Engineer: The target is bacterial steroid Delta-isomerase: MPDPVRMEAAVHEYVAAFADGSPERVAALFAEDATVEDPVGTPPHVGREAILVFYAESMKTGAKLTLEGPVRLTADHAVFPFSVHLHWEGSDKRVDVIDTFRFNENNQIIEMRAYFGPLNMHGFA

The starting nanobody, numbered sequentially, is: QVQLVESGGGLVQAGGSLRLSCAASGLTFEIYNMAWFRRAPGKEREFVAAIFSDNGMEYYADSVKGRFTISRDHAKNTVSLQMNSLRPEDTAVYYCAANTSRRGSVIAQIMNMEYWGQGTRVTVSA

Here is the predicted structure of the unmutated complex.
């Protein structure tokens, strides 16, 4: 079973990595064969190399993350609400998202899923 | 090489409708998203709508929600924008844009479109 303290720490590291603009710090949280489904309902990014590219491209927006509530922890999942913040087209943009992380026995993320849709995007006008 | 060609622009009275079309050529159609942007006179280009082929999700700027509908025809390699209840503030040059690979988040893809058309002018008179 993964360690709940390490699972919660991974969420805070994920947020901190965005604050630093470091896709390498995000990718380091994942197992080599992990998946990122973002948003849910799209084909996942498979493997740490593809995940690194995904976060590198995502961070080019200048996006920063804010936790919006406590991290929920199960035996092997961390589930957390957060908002994405960035400035574009002369105004602030916000996306409200819930992520789930599922962890392996080595405290690495093996599956990330991001829950949001068009109604969660604000300031795009 | 990918080419995007817009059509359907013109002059219309406030409250009227127009349908814009964008034909994509030059690639097999693994286009992951297509979008419409617009530039009003004296203003910067702004996002209007996007459609993602992976899940069919449609994203709209707040100013056009409920009035505009984006749609895609894979067989014809086109994207369309149905514009209803047009207002004078919708006057702009409308641009088609596309990405051919999944690069980053939804927002990153919308902010960093790879291919752009030359635009079609829409004028909405009072």
């Amino acid at each position: 079973m993964p360690d709940p303290v390490r699972m919660e720490a991974a969420v805070h590291e994920y947020v901190a990595a965005f604050a630093d603009g470091s896709p390498e710090r995000v990718a380091a949280l994942f197992a080599e064969d992990a998946t990122v489904e973002d948003p849910v309902g799209t084909p996942p990014h498979v493997g740490r190399e593809a995940i690194l590219v995904f976060y590198a491209e995502s961070m080019k927006t200048g996006a920063k993350l804010t936790l919006e509530g406590p991290v929920r922890l199960t035996a092997d999942h961390a589930v957390f609400p957060f908002s994405v913040h960035l400035h574009w087209e002369g105004s602030d943009k916000r996306v409200d998202v819930i992520d789930t992380f599922r962890f392996n026995e080595n405290n690495q993320i093996i599956e990330m899923r991001a829950y949001f849709g068009p109604l969660n995007m604000h300031g795009f006008a | 090489q990918v080419q995007l060609v817009e059509s359907g622009g013109g002059l219309v009275q406030a409250g009227g409708s127009l349908r814009l079309s964008c034909a994509a050529s030059g690639l097999t159609f693994e286009i992951y998203n297509m979008a419409w942007f617009r530039r009003a006179p004296g203003k910067e280009r702004e996002f209007v709508a996007a459609i993602f082929s992976d899940n069919g999700m449609e994203y709209y700027a707040d100013s056009v929600k409920g009035r505009f509908t984006i749609s895609r025809d894979h067989a014809k390699n086109t994207v369309s924008l149905q514009m209803n209840s047009l207002r004078p503030e919708d006057t702009a040059v409308y641009y088609c844009a596309a990405n051919t690979s999944r690069r980053g988040s939804v927002i990153a893809q919308i902010m960093n479109m790879e291919y752009w058309g030359q635009g079609t002018r829409v004028t909405v008179s009072a």

Analyst: All structures and binding effects here are model predictions, so experiments might show something different.

Engineer: The first step is Y59W+M111E. The binder's Y59, in CDR2, rests on target P118 and M121, and its M111, in CDR3, on target T61, L86 and W88. What happens?

Analyst: The pair is predicted to be severely damaging. No reliable binding arrangement emerges. Placing a charge against leucine and tryptophan may be costly, but neither replacement is isolated.

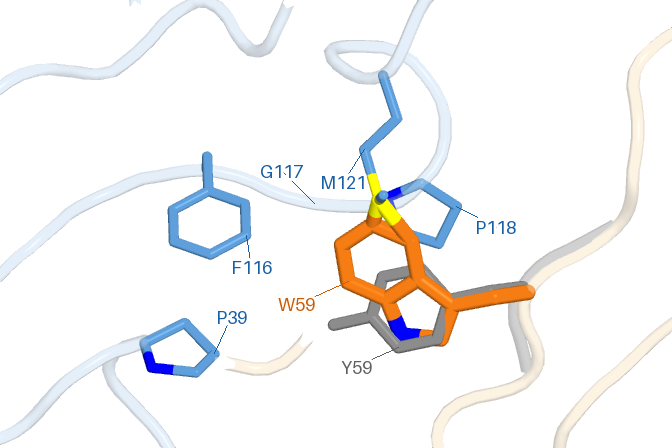
Y59W near target F116, P118 and M121, with the old side chain gray, the new one orange and target residues blue. Here and below, any dashes link polar atoms that lie close in one sampled model; the text counts only contacts that most of the models share.

Engineer: And Y59W+M111L, at the same sites?

Analyst: It also underperforms badly in silico. Binder W59 adds target F116 and G117, and L111 adds target F124, but framework F37 and F47 leave target W88. Charge cannot explain this result, so the shared tryptophan may be too bulky.

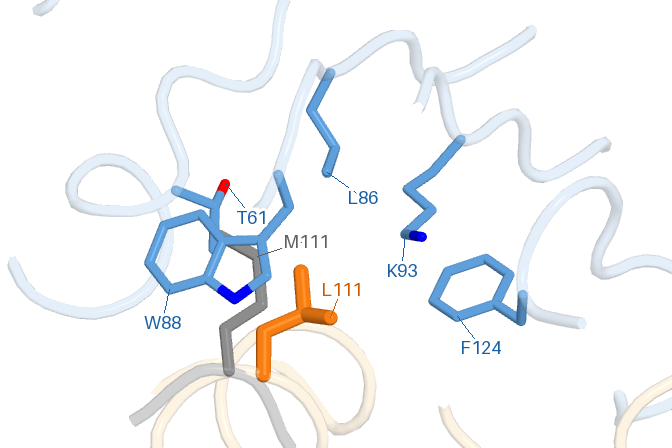
M111L among target T61, L86, W88 and F124.

Engineer: What about M57V, where the CDR2 methionine lies against target P118?

Analyst: That is predicted to be advantageous and becomes the baseline. Valine keeps the contact, and framework A61 reaches target A125. A shorter, stiffer side chain may cover the proline while giving up less freedom.

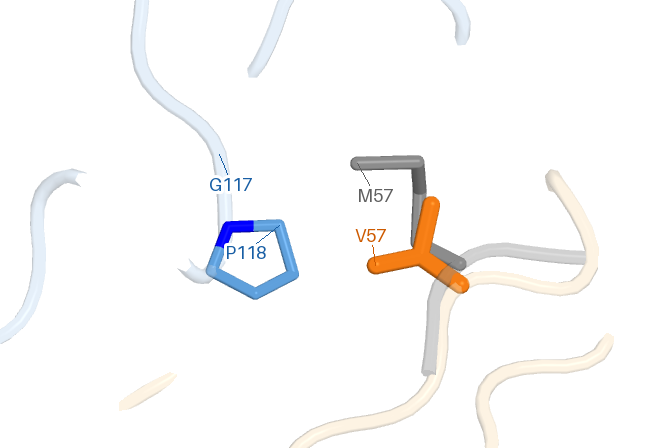
M57V beside target G117 and P118.

Engineer: Binder M111 now touches target T61 and W88. How does M111V fare?

Analyst: It underperforms heavily in silico. Valine keeps only target W88, and binder R102 loses its hydrogen bond to target H45. Valine may lack the reach this version of the loop needs.

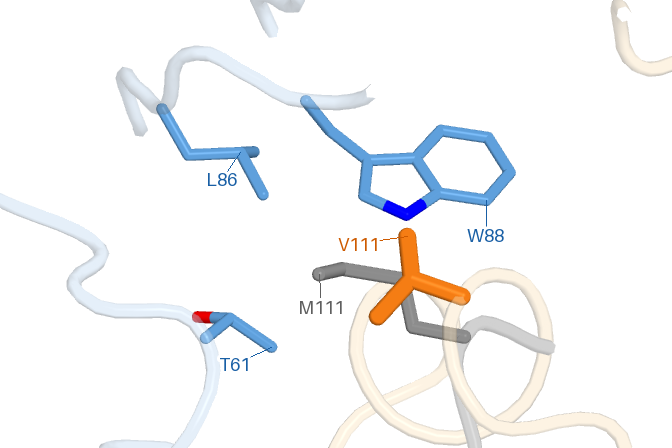
M111V near target T61, L86 and W88.

Engineer: I107F+M111F changes that methionine along with the CDR3 isoleucine contacting target L86, V95, M121 and F124. The result?

Analyst: It is predicted to be damaging. Binder F107 shifts toward target S58, T61, A63 and V84, while F111 meets target L86, W88, K93 and F124. Framework hydrogen bonds to target E89 and F124 disappear, suggesting that the rings displace the binder.

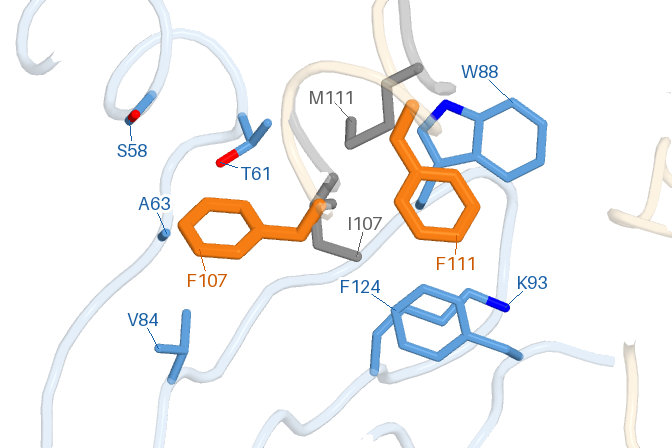
I107F+M111F among target S58, T61, V84, W88 and F124.

Engineer: V106, in CDR3, sits against target P39 and F116. What does V106L do?

Analyst: It is predicted to be very damaging. Leucine retains target F116 but loses P39, and binder R102's bond to target H45 goes too. This spot probably suits the more compact valine.

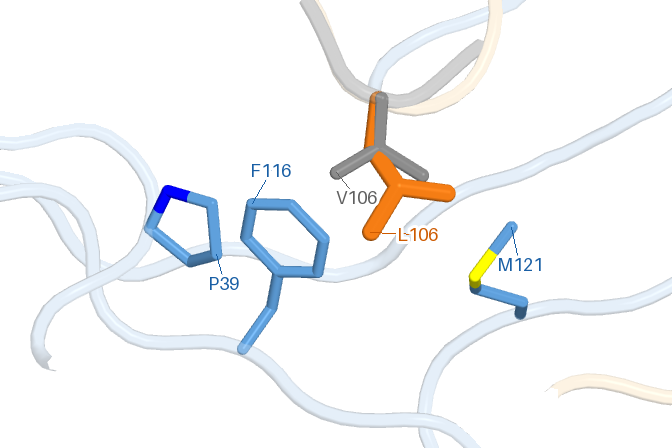
V106L near target P39, F116 and M121.

Engineer: What of Y59L+M111Y, at the positions facing target P118 and M121, and T61 and W88?

Analyst: In silico, it underperforms by a wide margin. Leucine keeps both partners, but the new tyrosine holds only target W88, and binder V57 leaves target P118. Poor shape matching at either site could be responsible.

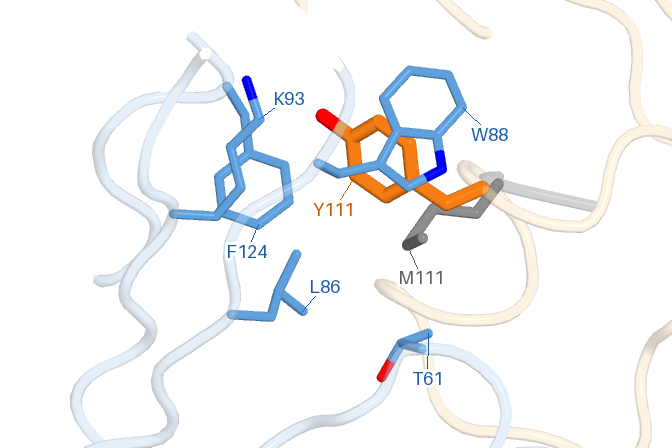
M111Y among target T61, L86, W88 and F124.

Engineer: Next is R102L+S105I, in CDR3. The arginine hydrogen-bonds to target H45 and the P43 backbone, and the serine's backbone to target S58.

Analyst: The combination is predicted to be strongly damaging. Isoleucine preserves the backbone bond and adds target F54, but leucine finds no lasting partner. Losing arginine's polar contacts is the likelier cause.

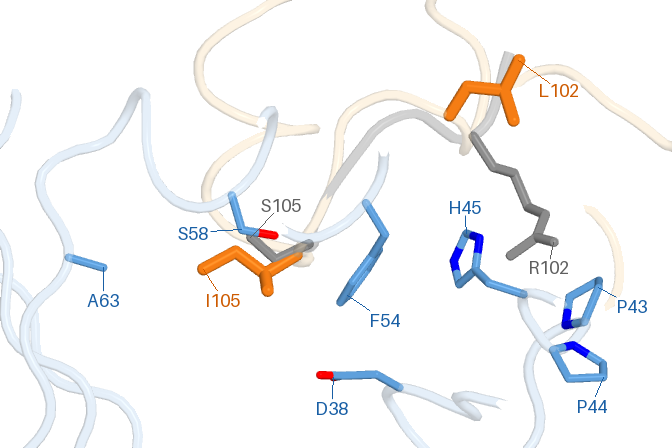
R102L+S105I near target P43, H45, F54 and S58.

Engineer: And S53W, at a CDR2 position with no stable target contact?

Analyst: It is predicted to be tolerated, with no real change, so the baseline stays. Tryptophan also stays clear of the target, which probably explains the indifference.

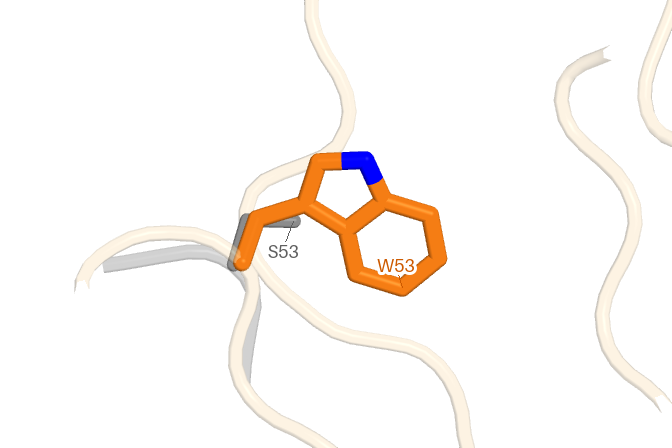
S53W, with no target residue close enough to draw.

Engineer: Y59M+G104W replaces the tyrosine on target P118 and M121 and a CDR3 glycine grazing target F54, E57 and S58. What follows?

Analyst: It underperforms severely in silico, and the binder cannot be placed with confidence. Tryptophan may not fit beside that target helix, though losing the tyrosine ring could also matter.

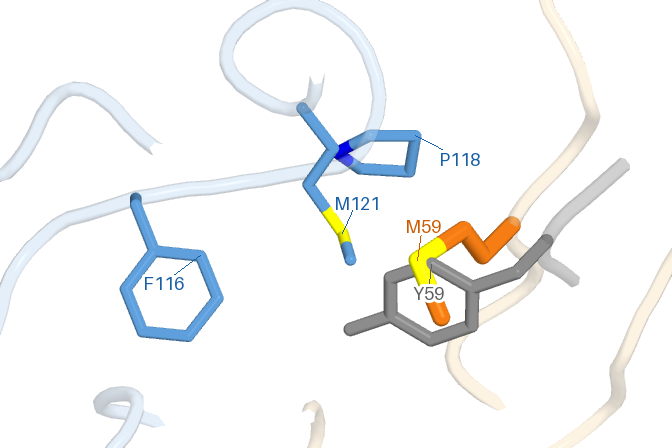
Y59M near target F116, P118 and M121.

Engineer: How about T100V+I107L? In CDR3, T100 has no regular partner, while I107 meets target L86, V95, M121 and F124.

Analyst: This outperforms the baseline in silico, and both replacements carry forward. Valine stays unengaged, and leucine keeps all those partners but M121. Framework A61 moves to target F124, and framework S63 gains a backbone bond with target A125. The binder may seat better, though neither replacement can take sole credit.

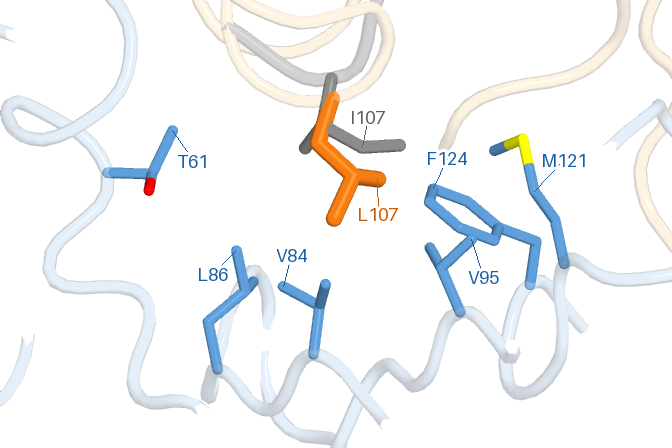
I107L among target L86, V95, M121 and F124.

Engineer: Binder R102 now hydrogen-bonds to the backbone of target P43 and P44. What about R102T?

Analyst: The replacement is predicted to be highly damaging. Threonine makes no persistent contact, presumably being too short to reach those backbone carbonyls.

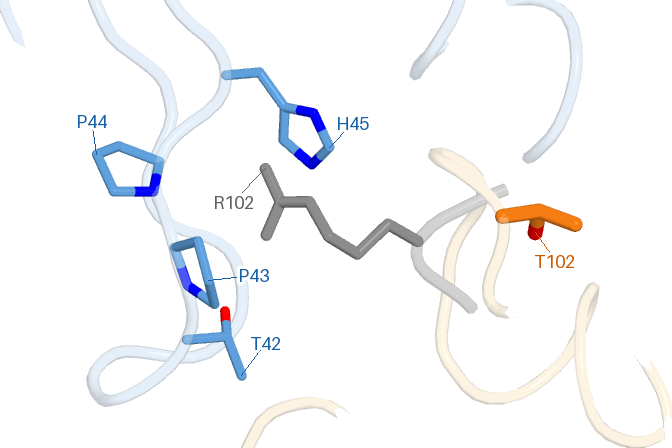
R102T near target P43, P44 and H45.

Engineer: N33S+D54F changes a CDR1 asparagine without steady contacts and the CDR2 aspartate on target T42 and P43. How does it compare?

Analyst: It underperforms in silico. Phenylalanine keeps the same neighbors and serine gains none. Binder L107 picks up target M121, while binder A61 loses target F124. These contacts offer no clear explanation.

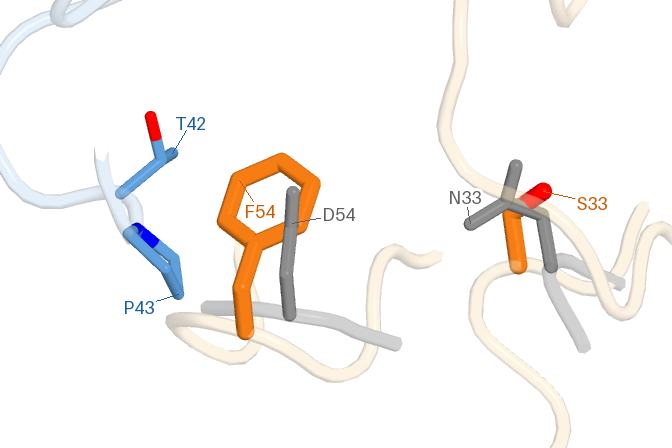
N33S+D54F with target T42 and P43.

Engineer: And D54Q+G104D, changing that aspartate and the glycine skimming target F54, E57 and S58?

Analyst: That pair is predicted to be severely damaging, with no dependable complex. The new aspartate might repel target E57, or there may be little room for any side chain at binder position 104.

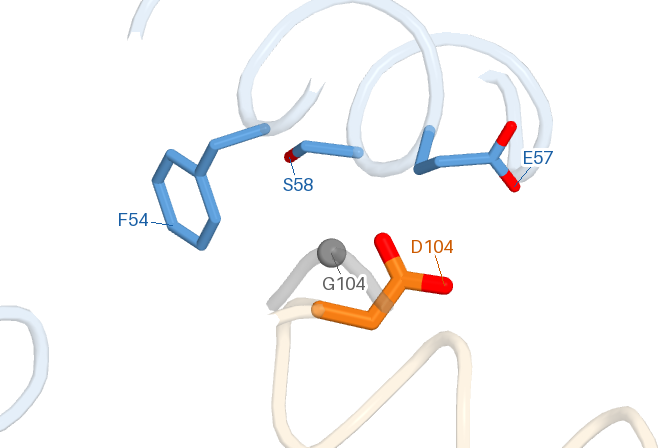
G104D beside target F54, E57 and S58.

Engineer: What about D54F+M111V? The aspartate touches target T42 and P43, and the methionine currently touches target T61, L86 and W88.

Analyst: It is predicted to be tolerated, about level with the baseline, which stands. Phenylalanine keeps its partners, valine holds target L86 and W88, and binder I110 moves from target W88 to M121 and F124. Given valine's earlier result, its effect probably depends on its surroundings, which now include binder V100 and L107.

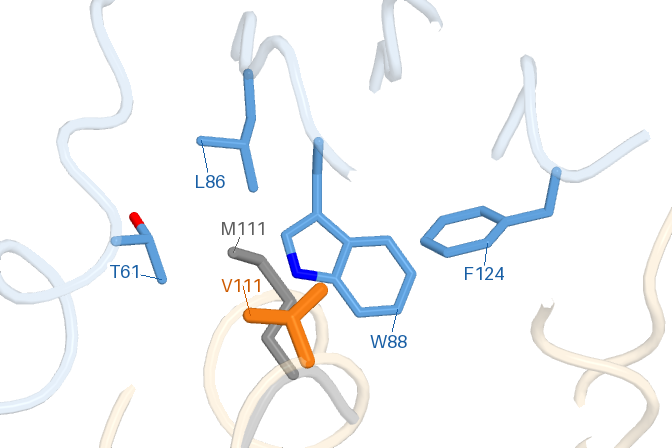
M111V among target T61, L86, W88 and F124.

Engineer: M111V+N112S replaces the same methionine and its CDR3 neighbor, which has no settled contact. The outcome?

Analyst: It outperforms in silico and becomes the baseline. Valine meets target L86, W88 and F124, and binder I110 again shifts to target M121 and F124. Serine has no lasting partner, so any contribution may come through loop shape.

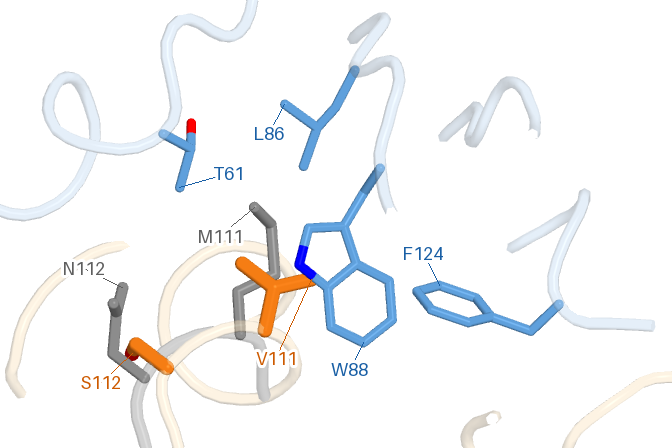
M111V+N112S near target L86, W88 and F124.

Engineer: How does D54F+E58T do? In CDR2, D54 lies on target T42 and P43, and E58 only brushes target P118.

Analyst: It underperforms sharply in silico. Both positions keep their neighbors, but binder N55 loses target T42. That alone hardly explains so large a drop.

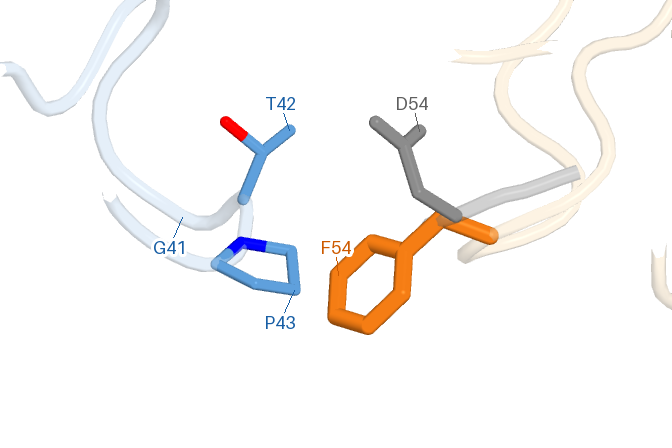
D54F near target G41, T42 and P43.

Engineer: And D54F+N55D, where both old residues touch target T42 and the aspartate also touches P43?

Analyst: It is predicted to be damaging. Phenylalanine holds only target P43, and binder D55 scarcely reaches target G41 and T42, suggesting a looser fit against this loop.

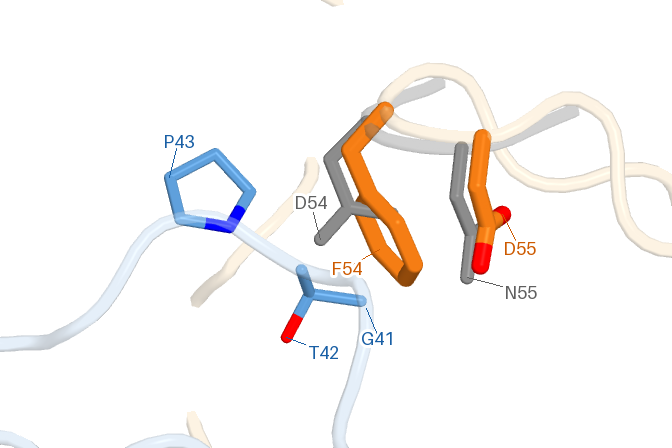
D54F+N55D beside target G41, T42 and P43.

Engineer: Which design is best overall?

Analyst: M57V+T100V+I107L+M111V+N112S, which greatly outperforms the start in silico and has a confidently predicted interface: QVQLVESGGGLVQAGGSLRLSCAASGLTFEIYNMAWFRRAPGKEREFVAAIFSDNGVEYYADSVKGRFTISRDHAKNTVSLQMNSLRPEDTAVYYCAANVSRRGSVLAQIVSMEYWGQGTRVTVSA

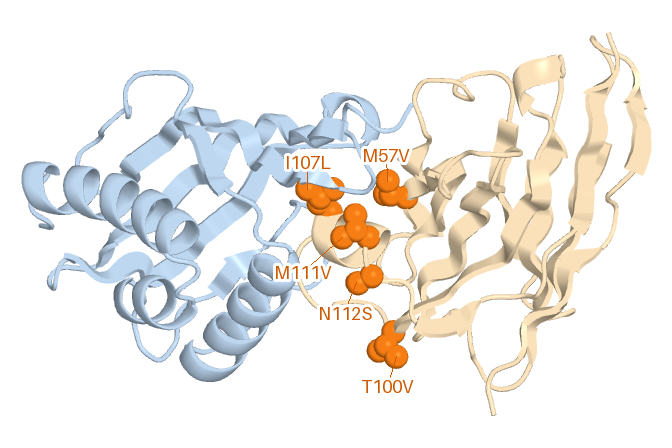
The final complex, with the target pale blue, the binder pale orange and the replaced side chains as orange spheres.

Engineer: What does this target want from a binder?

Analyst: The predictions favor aliphatic CDR3 side chains on the target's hydrophobic surface: V106 on target P39 and F116, and L107, I110 and V111 across target L86, W88, V95, M121 and F124. Valine at 111 is favored only alongside other replacements. Binder R102 supplies long-reaching hydrogen bonds around target P43 and H45.

In CDR2, they favor compact V57 and aromatic Y59 on target P118, and small polar D54 and N55 by target T42. The framework adds F37 on target W88, F47 on target M121 and F124, and backbone bonds from D62 and S63 to target F124 and A125.

They disfavor shortening binder R102 or enlarging V106. With less certainty, since these replacements come in pairs, they also disfavor changing binder Y59, adding a side chain at 104, placing rings at 107 or 111, or putting a negative charge at 111.